Engineer: The target is a Planctomycetaceae protein annotated as "protein required for attachment to host cells", possibly just one domain of it: MTDKVSIPDGAYILVADGTGGRLFSASAADDRLALTAVDVLEPDYEKHEGPSGSRPPEQTYDQTQEATFAKHAAEALNSMAYAGKFSDLVVIADPQTMGQMREVFNKAVTDRITCELPKTLVNLSKQELEQHLSNG

The starting design is a 70-residue minibinder: PPPVELTAAERAEFIEMANDSYGYAREDQRELQRIIFPLLRGSVTDLAESRALKRRARELHALFERKRRQ

Predicted structure:
Amino acid sequence: MTDKVSIPDGAYILVADGTGGRLFSASAADDRLALTAVDVLEPDYEKHEGPSGSRPPEQTYDQTQEATFAKHAAEALNSMAYAGKFSDLVVIADPQTMGQMREVFNKAVTDRITCELPKTLVNLSKQELEQHLSNG
Amino acid sequence: PPPVELTAAERAEFIEMANDSYGYAREDQRELQRIIFPLLRGSVTDLAESRALKRRARELHALFERKRRQ
């Protein structure tokens, strides 16, 4: 019998893939998991507000964009950990994004990670995430 | 001049909208996030512009939520 994911009350939960990230805080009372959106992680924090109407840059090496997002996501979590925003972190991401973020996470983040789930769940609704993590 | 500040309630509202957008079609997600992230990242300094962006975000969110539920 596999243990369910244990989510401490008040934990932050990062749900990411190579294109986006969502950050929640968890309430885990009365055998119910409720997620509240705390933040959302933008893939290219400064480019989306650049000159509108510019030619698109050369597209996309998908891997390059995904690695850039993973770095920015990890840097955001590093900043939040430094600021004391969370004591426990659950990371949910596909294995490639997770590995890329792990190379950038500082010790403040890694010391607070209580669980890593190598799954791609970024496009689930909040209710679907709550159900998935309660069963899981 | 200081940016127009979001209230705590407004900040929570727009974070929730941005979170919802990950379930939308890609073009709808981009359209809503393009408005929301400037509000969250650093409010514009012009009050009228800030109000217009907030109204547009709320309108798009309502539209895309109806679209998703169908």

Where do they meet?

Analyst: The binder's first helix lies across target strands bearing Arg22, Phe24 and Ala37 through Val40, while its second helix reaches target Leu41 and Glu42. All structures and outcomes here are computed, so the rankings reflect predictions and not measured affinities.

Engineer: The first round changes the binder by Ile15Gln, Glu16Trp, Arg34Tyr and Arg41Leu. Ile15 rests on target Ala37, Val38 and Asp39, Arg34 grazes target Glu49, and Glu16 and Arg41 form salt bridges with target Lys126 and Glu42. What happens?

Analyst: Predicted affinity falls sharply, and no reliable pose emerges. Removing a hydrophobic contact and both salt bridges could explain it, though their effects can't be separated.

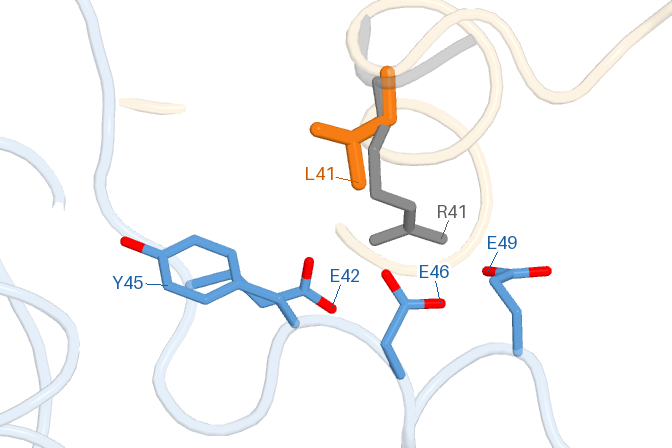
Arg41Leu is overlaid on the starting pose near target Glu42, with the old side chain gray, the new one orange and target residues blue. These views use one predicted model apiece and draw its polar contacts as dashes; the text counts only contacts that most of the models share.

Engineer: What about Ile15Val, Glu16Asp and Arg34Lys at three of those positions, plus Arg68Phe, away from the interface?

Analyst: The ranking is about level, so the starting design remains the parent sequence. Val15 keeps target Ala37 and Asp39, while the shorter Asp16 loses the salt bridge, suggesting that bridge is dispensable here.

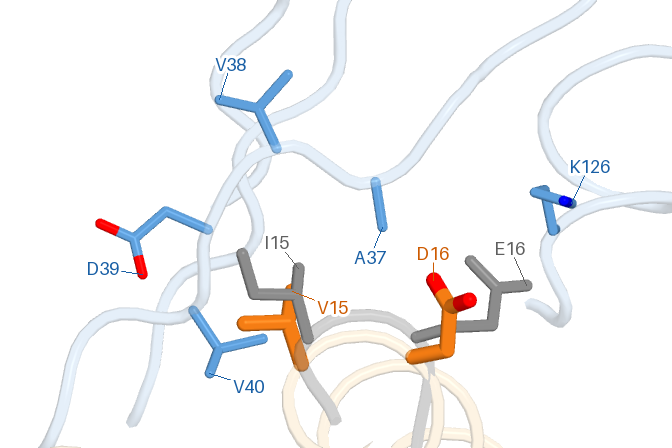
Ile15Val and Glu16Asp appear with target Ala37 through Val40 and Lys126.

Engineer: And Arg41Leu alone, replacing the partner of target Glu42?

Analyst: The modelled interaction gets weaker. Leucine only brushes Glu42, and binder Tyr22 loses contact with target Gly20. The charge pair probably matters, and a neutral side chain cannot supply it.

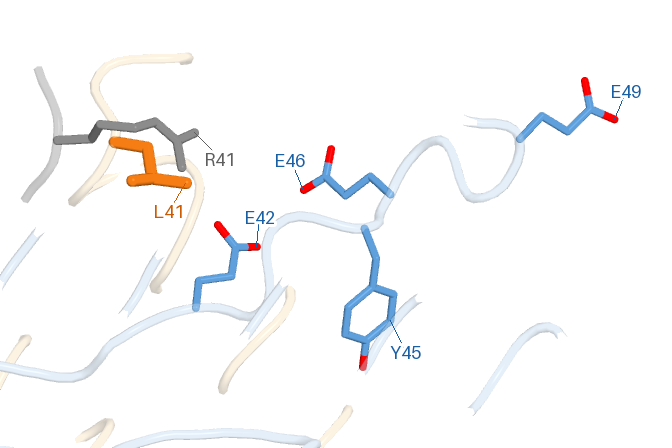
Arg41Leu is shown near target Glu42 and Tyr45.

Engineer: Next come Ile15Thr, Asn19Gln, Tyr22Phe and Phe37Pro. Along the helix from Ile15, Asn19 hydrogen-bonds to target Arg22 and touches Phe24 and Ala37. Tyr22 sits against target Gly20, Arg22, Val40 and Val122, bonding to the Leu41 backbone. Phe37 covers target Val40 through Glu42.

Analyst: This variant ranks lower, and its pose shifts. Gln19 gains hydrogen bonds to the target backbone, Phe22 loses one, and Pro37 merely skims target Glu42. Trading an aromatic ring for proline within a helix is a plausible cause, but no swap is isolated.

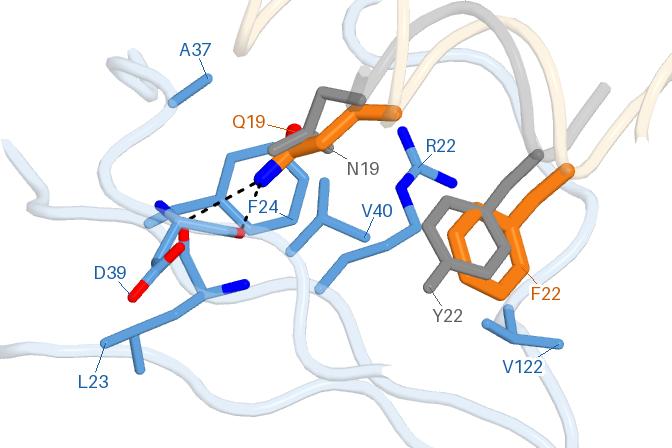
Asn19Gln and Tyr22Phe appear with target Arg22, Phe24, Val40 and Val122.

Engineer: How does Gly23Thr fare? That first-helix glycine hardly reaches target Asn123.

Analyst: Predicted affinity rises, and this becomes the parent sequence. Thr23 rests against target Ser125, and binder Tyr22 gains a backbone hydrogen bond with target Asn123. The side chain probably fills space that glycine leaves empty.

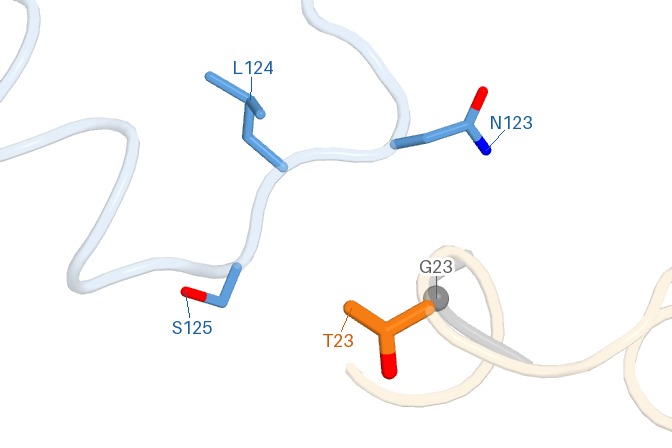
Gly23Thr is shown beside target Asn123, Leu124 and Ser125.

Engineer: Arg30Val changes a second-helix residue lying against target Tyr45. Does it matter?

Analyst: Predicted affinity holds steady, and the swap is not kept. Valine also touches Tyr45, so that contact apparently needs no charge.

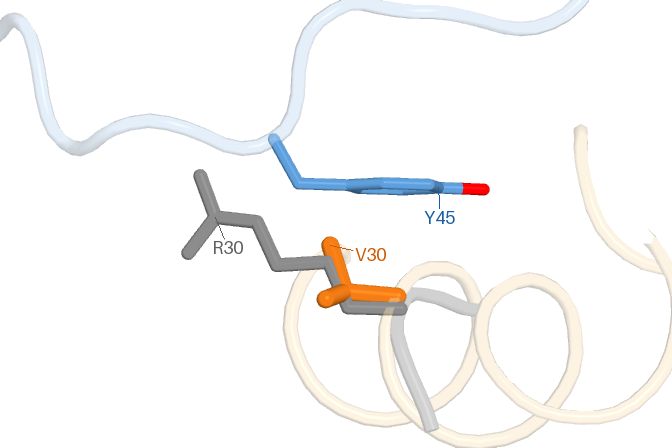
Arg30Val appears with target Tyr45.

Engineer: What about Tyr22Phe alone? The tyrosine now touches target Gly20, Arg22 and Val122, with that backbone bond to Asn123.

Analyst: The modelled interaction gets stronger, so Phe22 joins the parent sequence. The ring keeps those three neighbours and adds target Val40, although the hydrogen bond goes and binder Gln33 leaves target Tyr45. This largely nonpolar patch may suit a ring with no hydroxyl to bury.

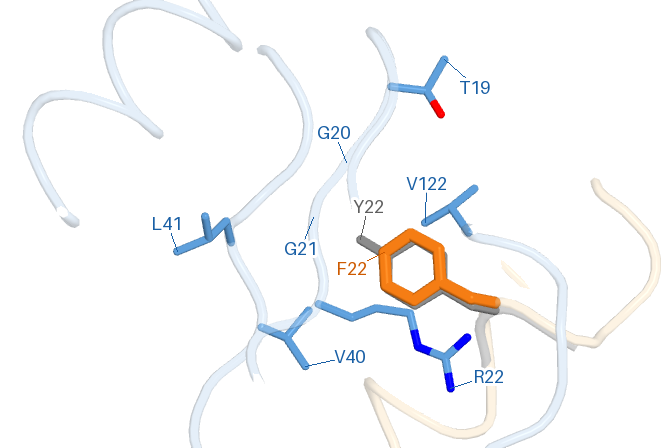
Tyr22Phe is shown among target Gly20, Arg22, Val40 and Val122.

Engineer: And Ile15Pro, where isoleucine lies across target Ala37 through Asp39?

Analyst: Predicted affinity is far lower, with no dependable placement of the binder. Proline lacks the backbone hydrogen that a helix uses for bonding, so it likely distorts the first helix.

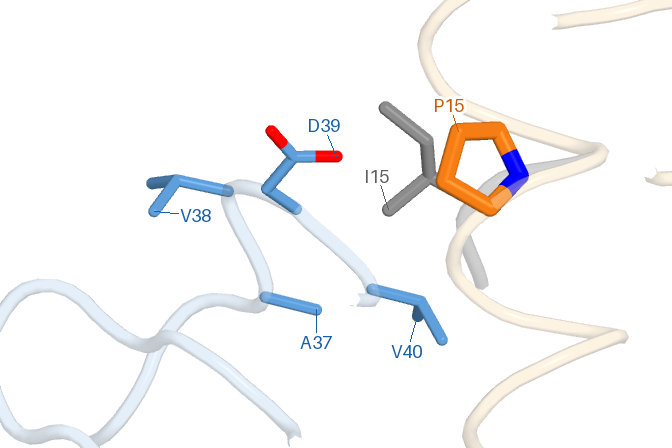
Ile15Pro is overlaid on the parent pose beside target Ala37 through Val40.

Engineer: Val4Gly alters a loop residue with no lasting target contact. What follows?

Analyst: The ranking hardly moves, and the parent sequence stays. Glycine makes no contact either, which probably explains it.

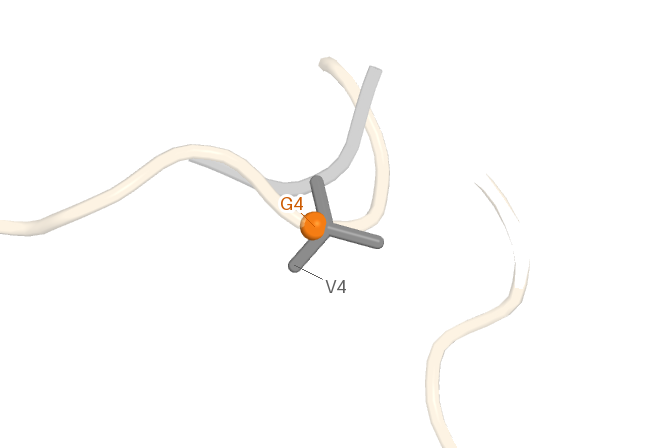
Val4Gly is shown with no target residue nearby.

Engineer: This round combines Ala18Leu, Phe22Met, Thr23Ala and Arg34Ile. Ala18 touches target Val40, Phe22 fills its patch, Thr23 meets target Ser125, and Arg34 has no stable partner.

Analyst: It ranks far lower, and the pose is uncertain. Leucine may crowd Val40, while the ring and the threonine are both lost. Any of these could contribute.

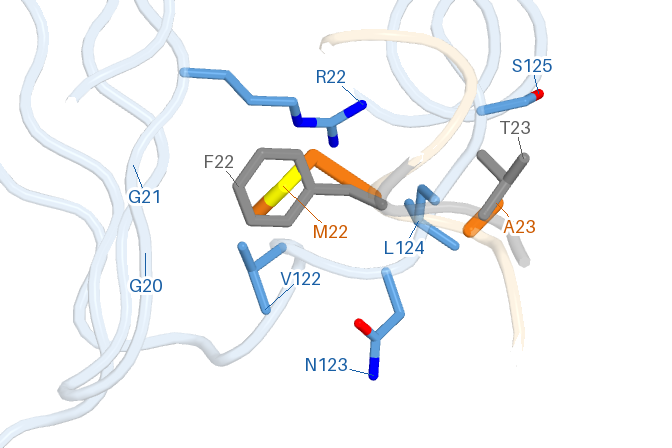
Phe22Met and Thr23Ala appear with target Gly20, Arg22, Val122 and Ser125.

Engineer: What of Asn19Thr, Arg26Leu, Arg34Ala and Phe37Tyr? Asn19 bonds to target Arg22 and touches Phe24 and Ala37, Arg26 grazes target Thr19, Arg34 is free, and Phe37 covers target Val40, Glu42 and Pro43.

Analyst: The modelled interaction gets much weaker. Thr19 loses the hydrogen bond and target Phe24, and Leu26 makes no contact, while Tyr37 keeps the ring's neighbours. The missing amide at position 19 is a reasonable suspect, though unproven.

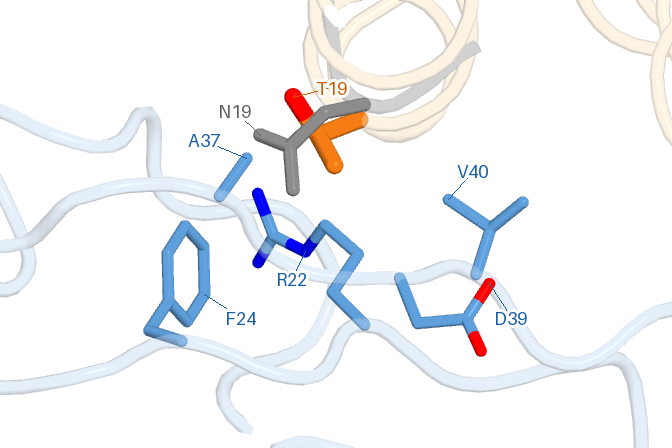
Asn19Thr is shown with target Arg22, Phe24 and Ala37.

Engineer: And Lys54Arg, in the third helix and clear of the target?

Analyst: Predicted affinity is essentially unchanged, so lysine stays. Arginine keeps the charge and remains off the interface. Binder Gln33 regains target Tyr45 without evident benefit.

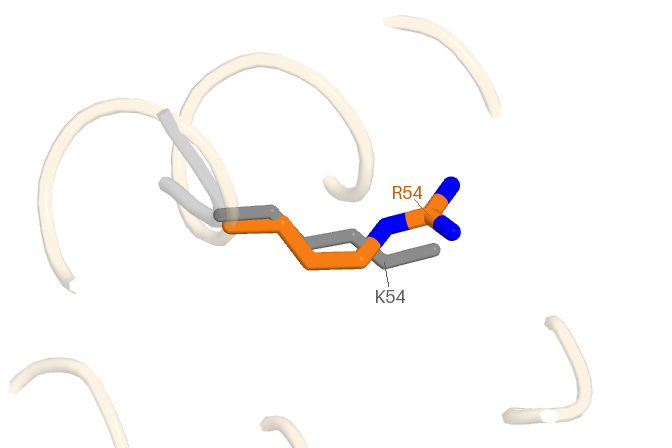
Lys54Arg appears with no target residue in range.

Engineer: Next are Glu16Tyr, Phe22Leu, Arg26Gln and Arg41Glu. They replace the partners of target Lys126 and Glu42, the ring beside target Val122, and the arginine grazing target Thr19.

Analyst: Predicted affinity falls steeply, leaving no trustworthy pose. Glu41 would face the like-charged target Glu42, and leucine may fill the ring's space poorly, but both explanations are inferences.

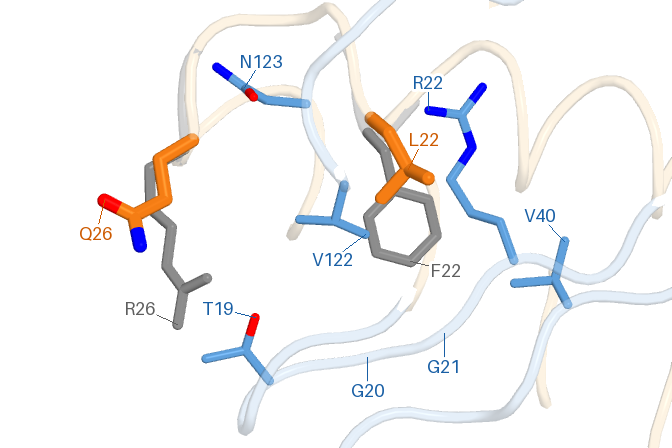
Phe22Leu and Arg26Gln are overlaid on the parent pose near target Thr19, Arg22 and Val122.

Engineer: How about Val4Leu, Asn19Gln, Ala25Pro and Glu49Arg? Only Asn19 contacts the target, at Arg22, Phe24 and Ala37.

Analyst: This ranks alongside the parent sequence and is not adopted. Gln19 adds target Val40 and hydrogen bonds to the backbone of target Leu23 and Asp39. However, binder Ile15 loses target Ala37 and binder Phe22 loses target Val40, so gains and losses may cancel.

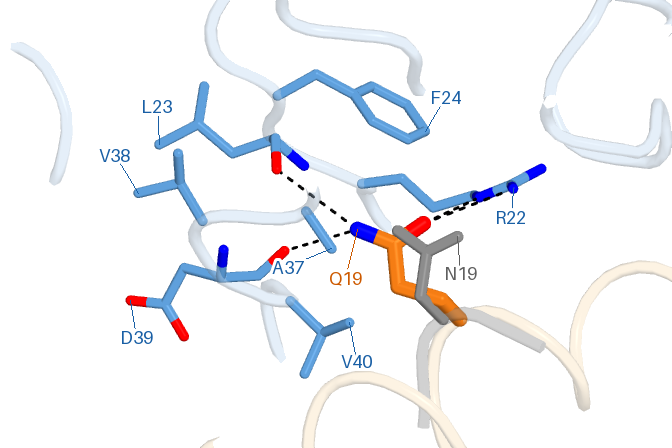
Asn19Gln is shown with target Arg22, Leu23, Asp39 and Val40.

Engineer: Now take Ile15Tyr, Ala18Arg, Arg34Ile and Phe37Val. Arg34 is free, while the other three cover the target stretch from Ala37 to Pro43.

Analyst: The design ranks much lower and cannot be placed reliably. Bulky residues at 15 and 18 may collide with the strand, while valine at 37 offers less surface than a ring.

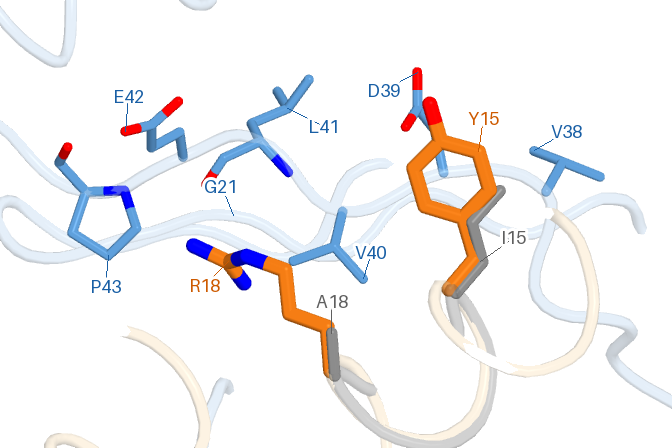
Ile15Tyr and Ala18Arg are overlaid on the parent pose along target Val38 through Pro43.

Engineer: What do Thr23Gln, Pro38Leu, Thr45Asp and His61Tyr do? Of these positions, just Thr23 touches the target, at Ser125.

Analyst: Predicted affinity stays about the same, and none carries forward. Gln23 still meets Ser125, and binder Phe22 adds target Gly21. Position 23 seems to accept more than one polar side chain.

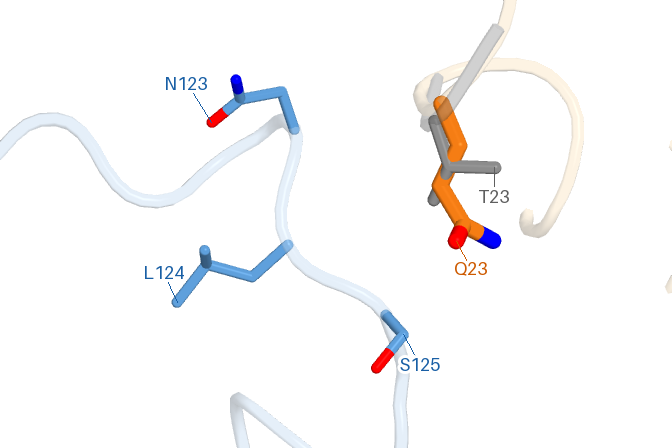
Thr23Gln appears beside target Asn123, Leu124 and Ser125.

Engineer: Consider Met17Lys, Asn19Gln, Ser43Asp and Ala62Arg. Asn19 sits on target Arg22, Phe24 and Ala37, and the others have no regular partner.

Analyst: Predicted affinity is higher, and all four enter the parent sequence. Gln19 keeps those contacts, adds target Val40 and bonds to the backbone of target Leu23 and Asp39. Binder Ile15 again loses target Ala37, but Phe22 retains its contacts. The longer amide plausibly helps, yet it also appears in rounds that rank lower or level, so the accompanying swaps seem to matter.

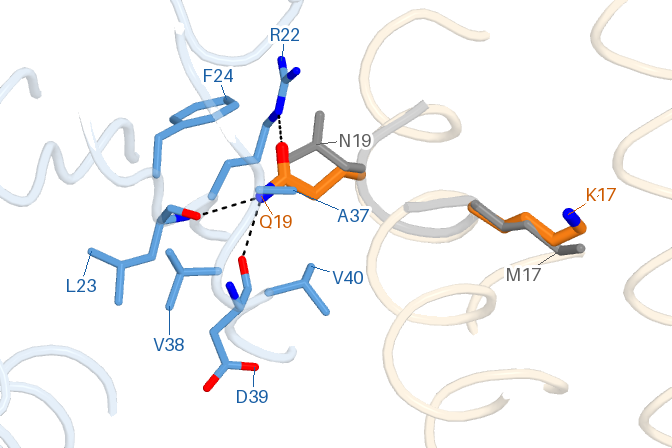
Asn19Gln and Met17Lys are shown with target Arg22, Leu23, Phe24 and Asp39.

Engineer: And Leu47Pro, at a third-helix position that doesn't engage the target?

Analyst: The modelled interaction is much the same, and leucine stays. Proline makes no contact either, and is perhaps tolerated because it lies outside the contacting helices.

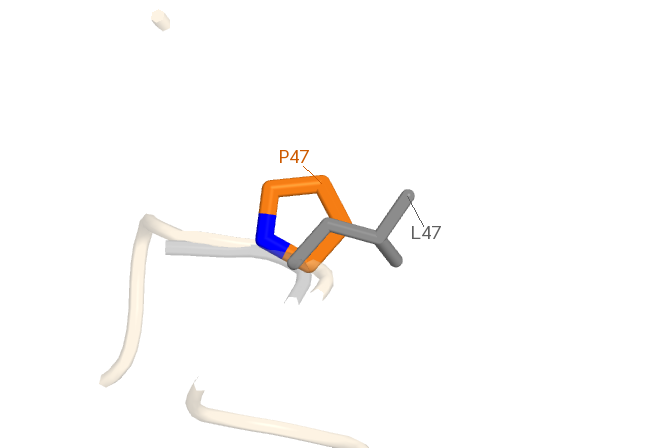
Leu47Pro is shown without nearby target residues.

Engineer: What about Thr45Ser, in a binder loop with no target partner?

Analyst: It ranks about equally and is not kept. Serine is chemically similar and also stays off the target, likely leaving the interface undisturbed.

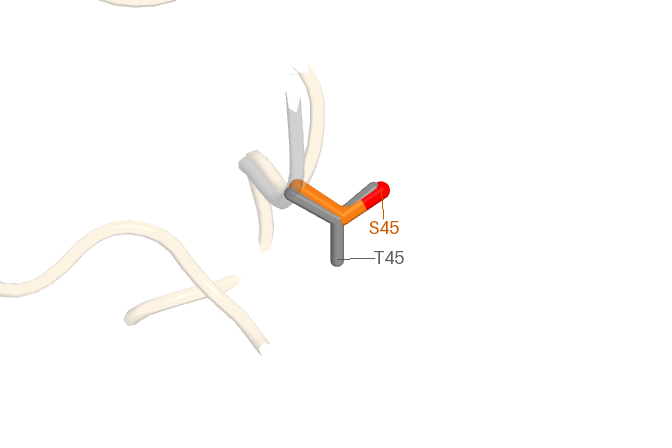
Thr45Ser appears with no target residue close by.

Engineer: Which design ranks highest overall?

Analyst: The one carrying Met17Lys, Asn19Gln, Tyr22Phe, Gly23Thr, Ser43Asp and Ala62Arg. Its predicted affinity is far higher than the starting design's, and its interface is modelled with confidence: PPPVELTAAERAEFIEKAQDSFTYAREDQRELQRIIFPLLRGDVTDLAESRALKRRARELHRLFERKRRQ

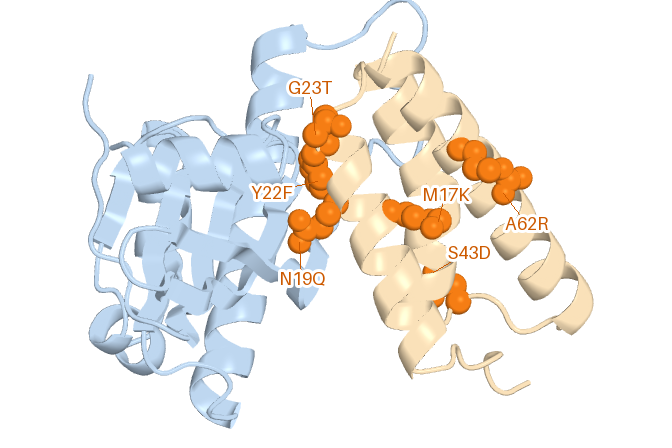
The final complex shows the target in pale blue, the binder in pale orange and side chains that differ from the start as orange spheres.

Engineer: So what does this target want from a binder?

Analyst: On the first helix, the predictions favor phenylalanine at 22 against target Gly20, Arg22, Val40 and Val122, and threonine over glycine at 23 beside target Ser125. Single swaps support both, as they do arginine at 41 on the second helix, opposite target Glu42.

Combined swaps suggest, less firmly, an amide at 19 to bond with target Arg22, with glutamine also reaching the strand backbones. They likewise point to a branched hydrophobic residue at 15, a small one at 18 and an aromatic ring at 37 over target Val40 through Pro43. Around the edge, binder Glu16 pairs with target Lys126, Arg26 meets target Thr19, and Arg30 and Gln33 meet target Tyr45, with some latitude at 16 and 30.

The predictions disfavor proline at 15 and loss of the positive charge at 41, along with combinations that crowd 15 and 18, drop the amide at 19, or remove the ring at 22 or 37.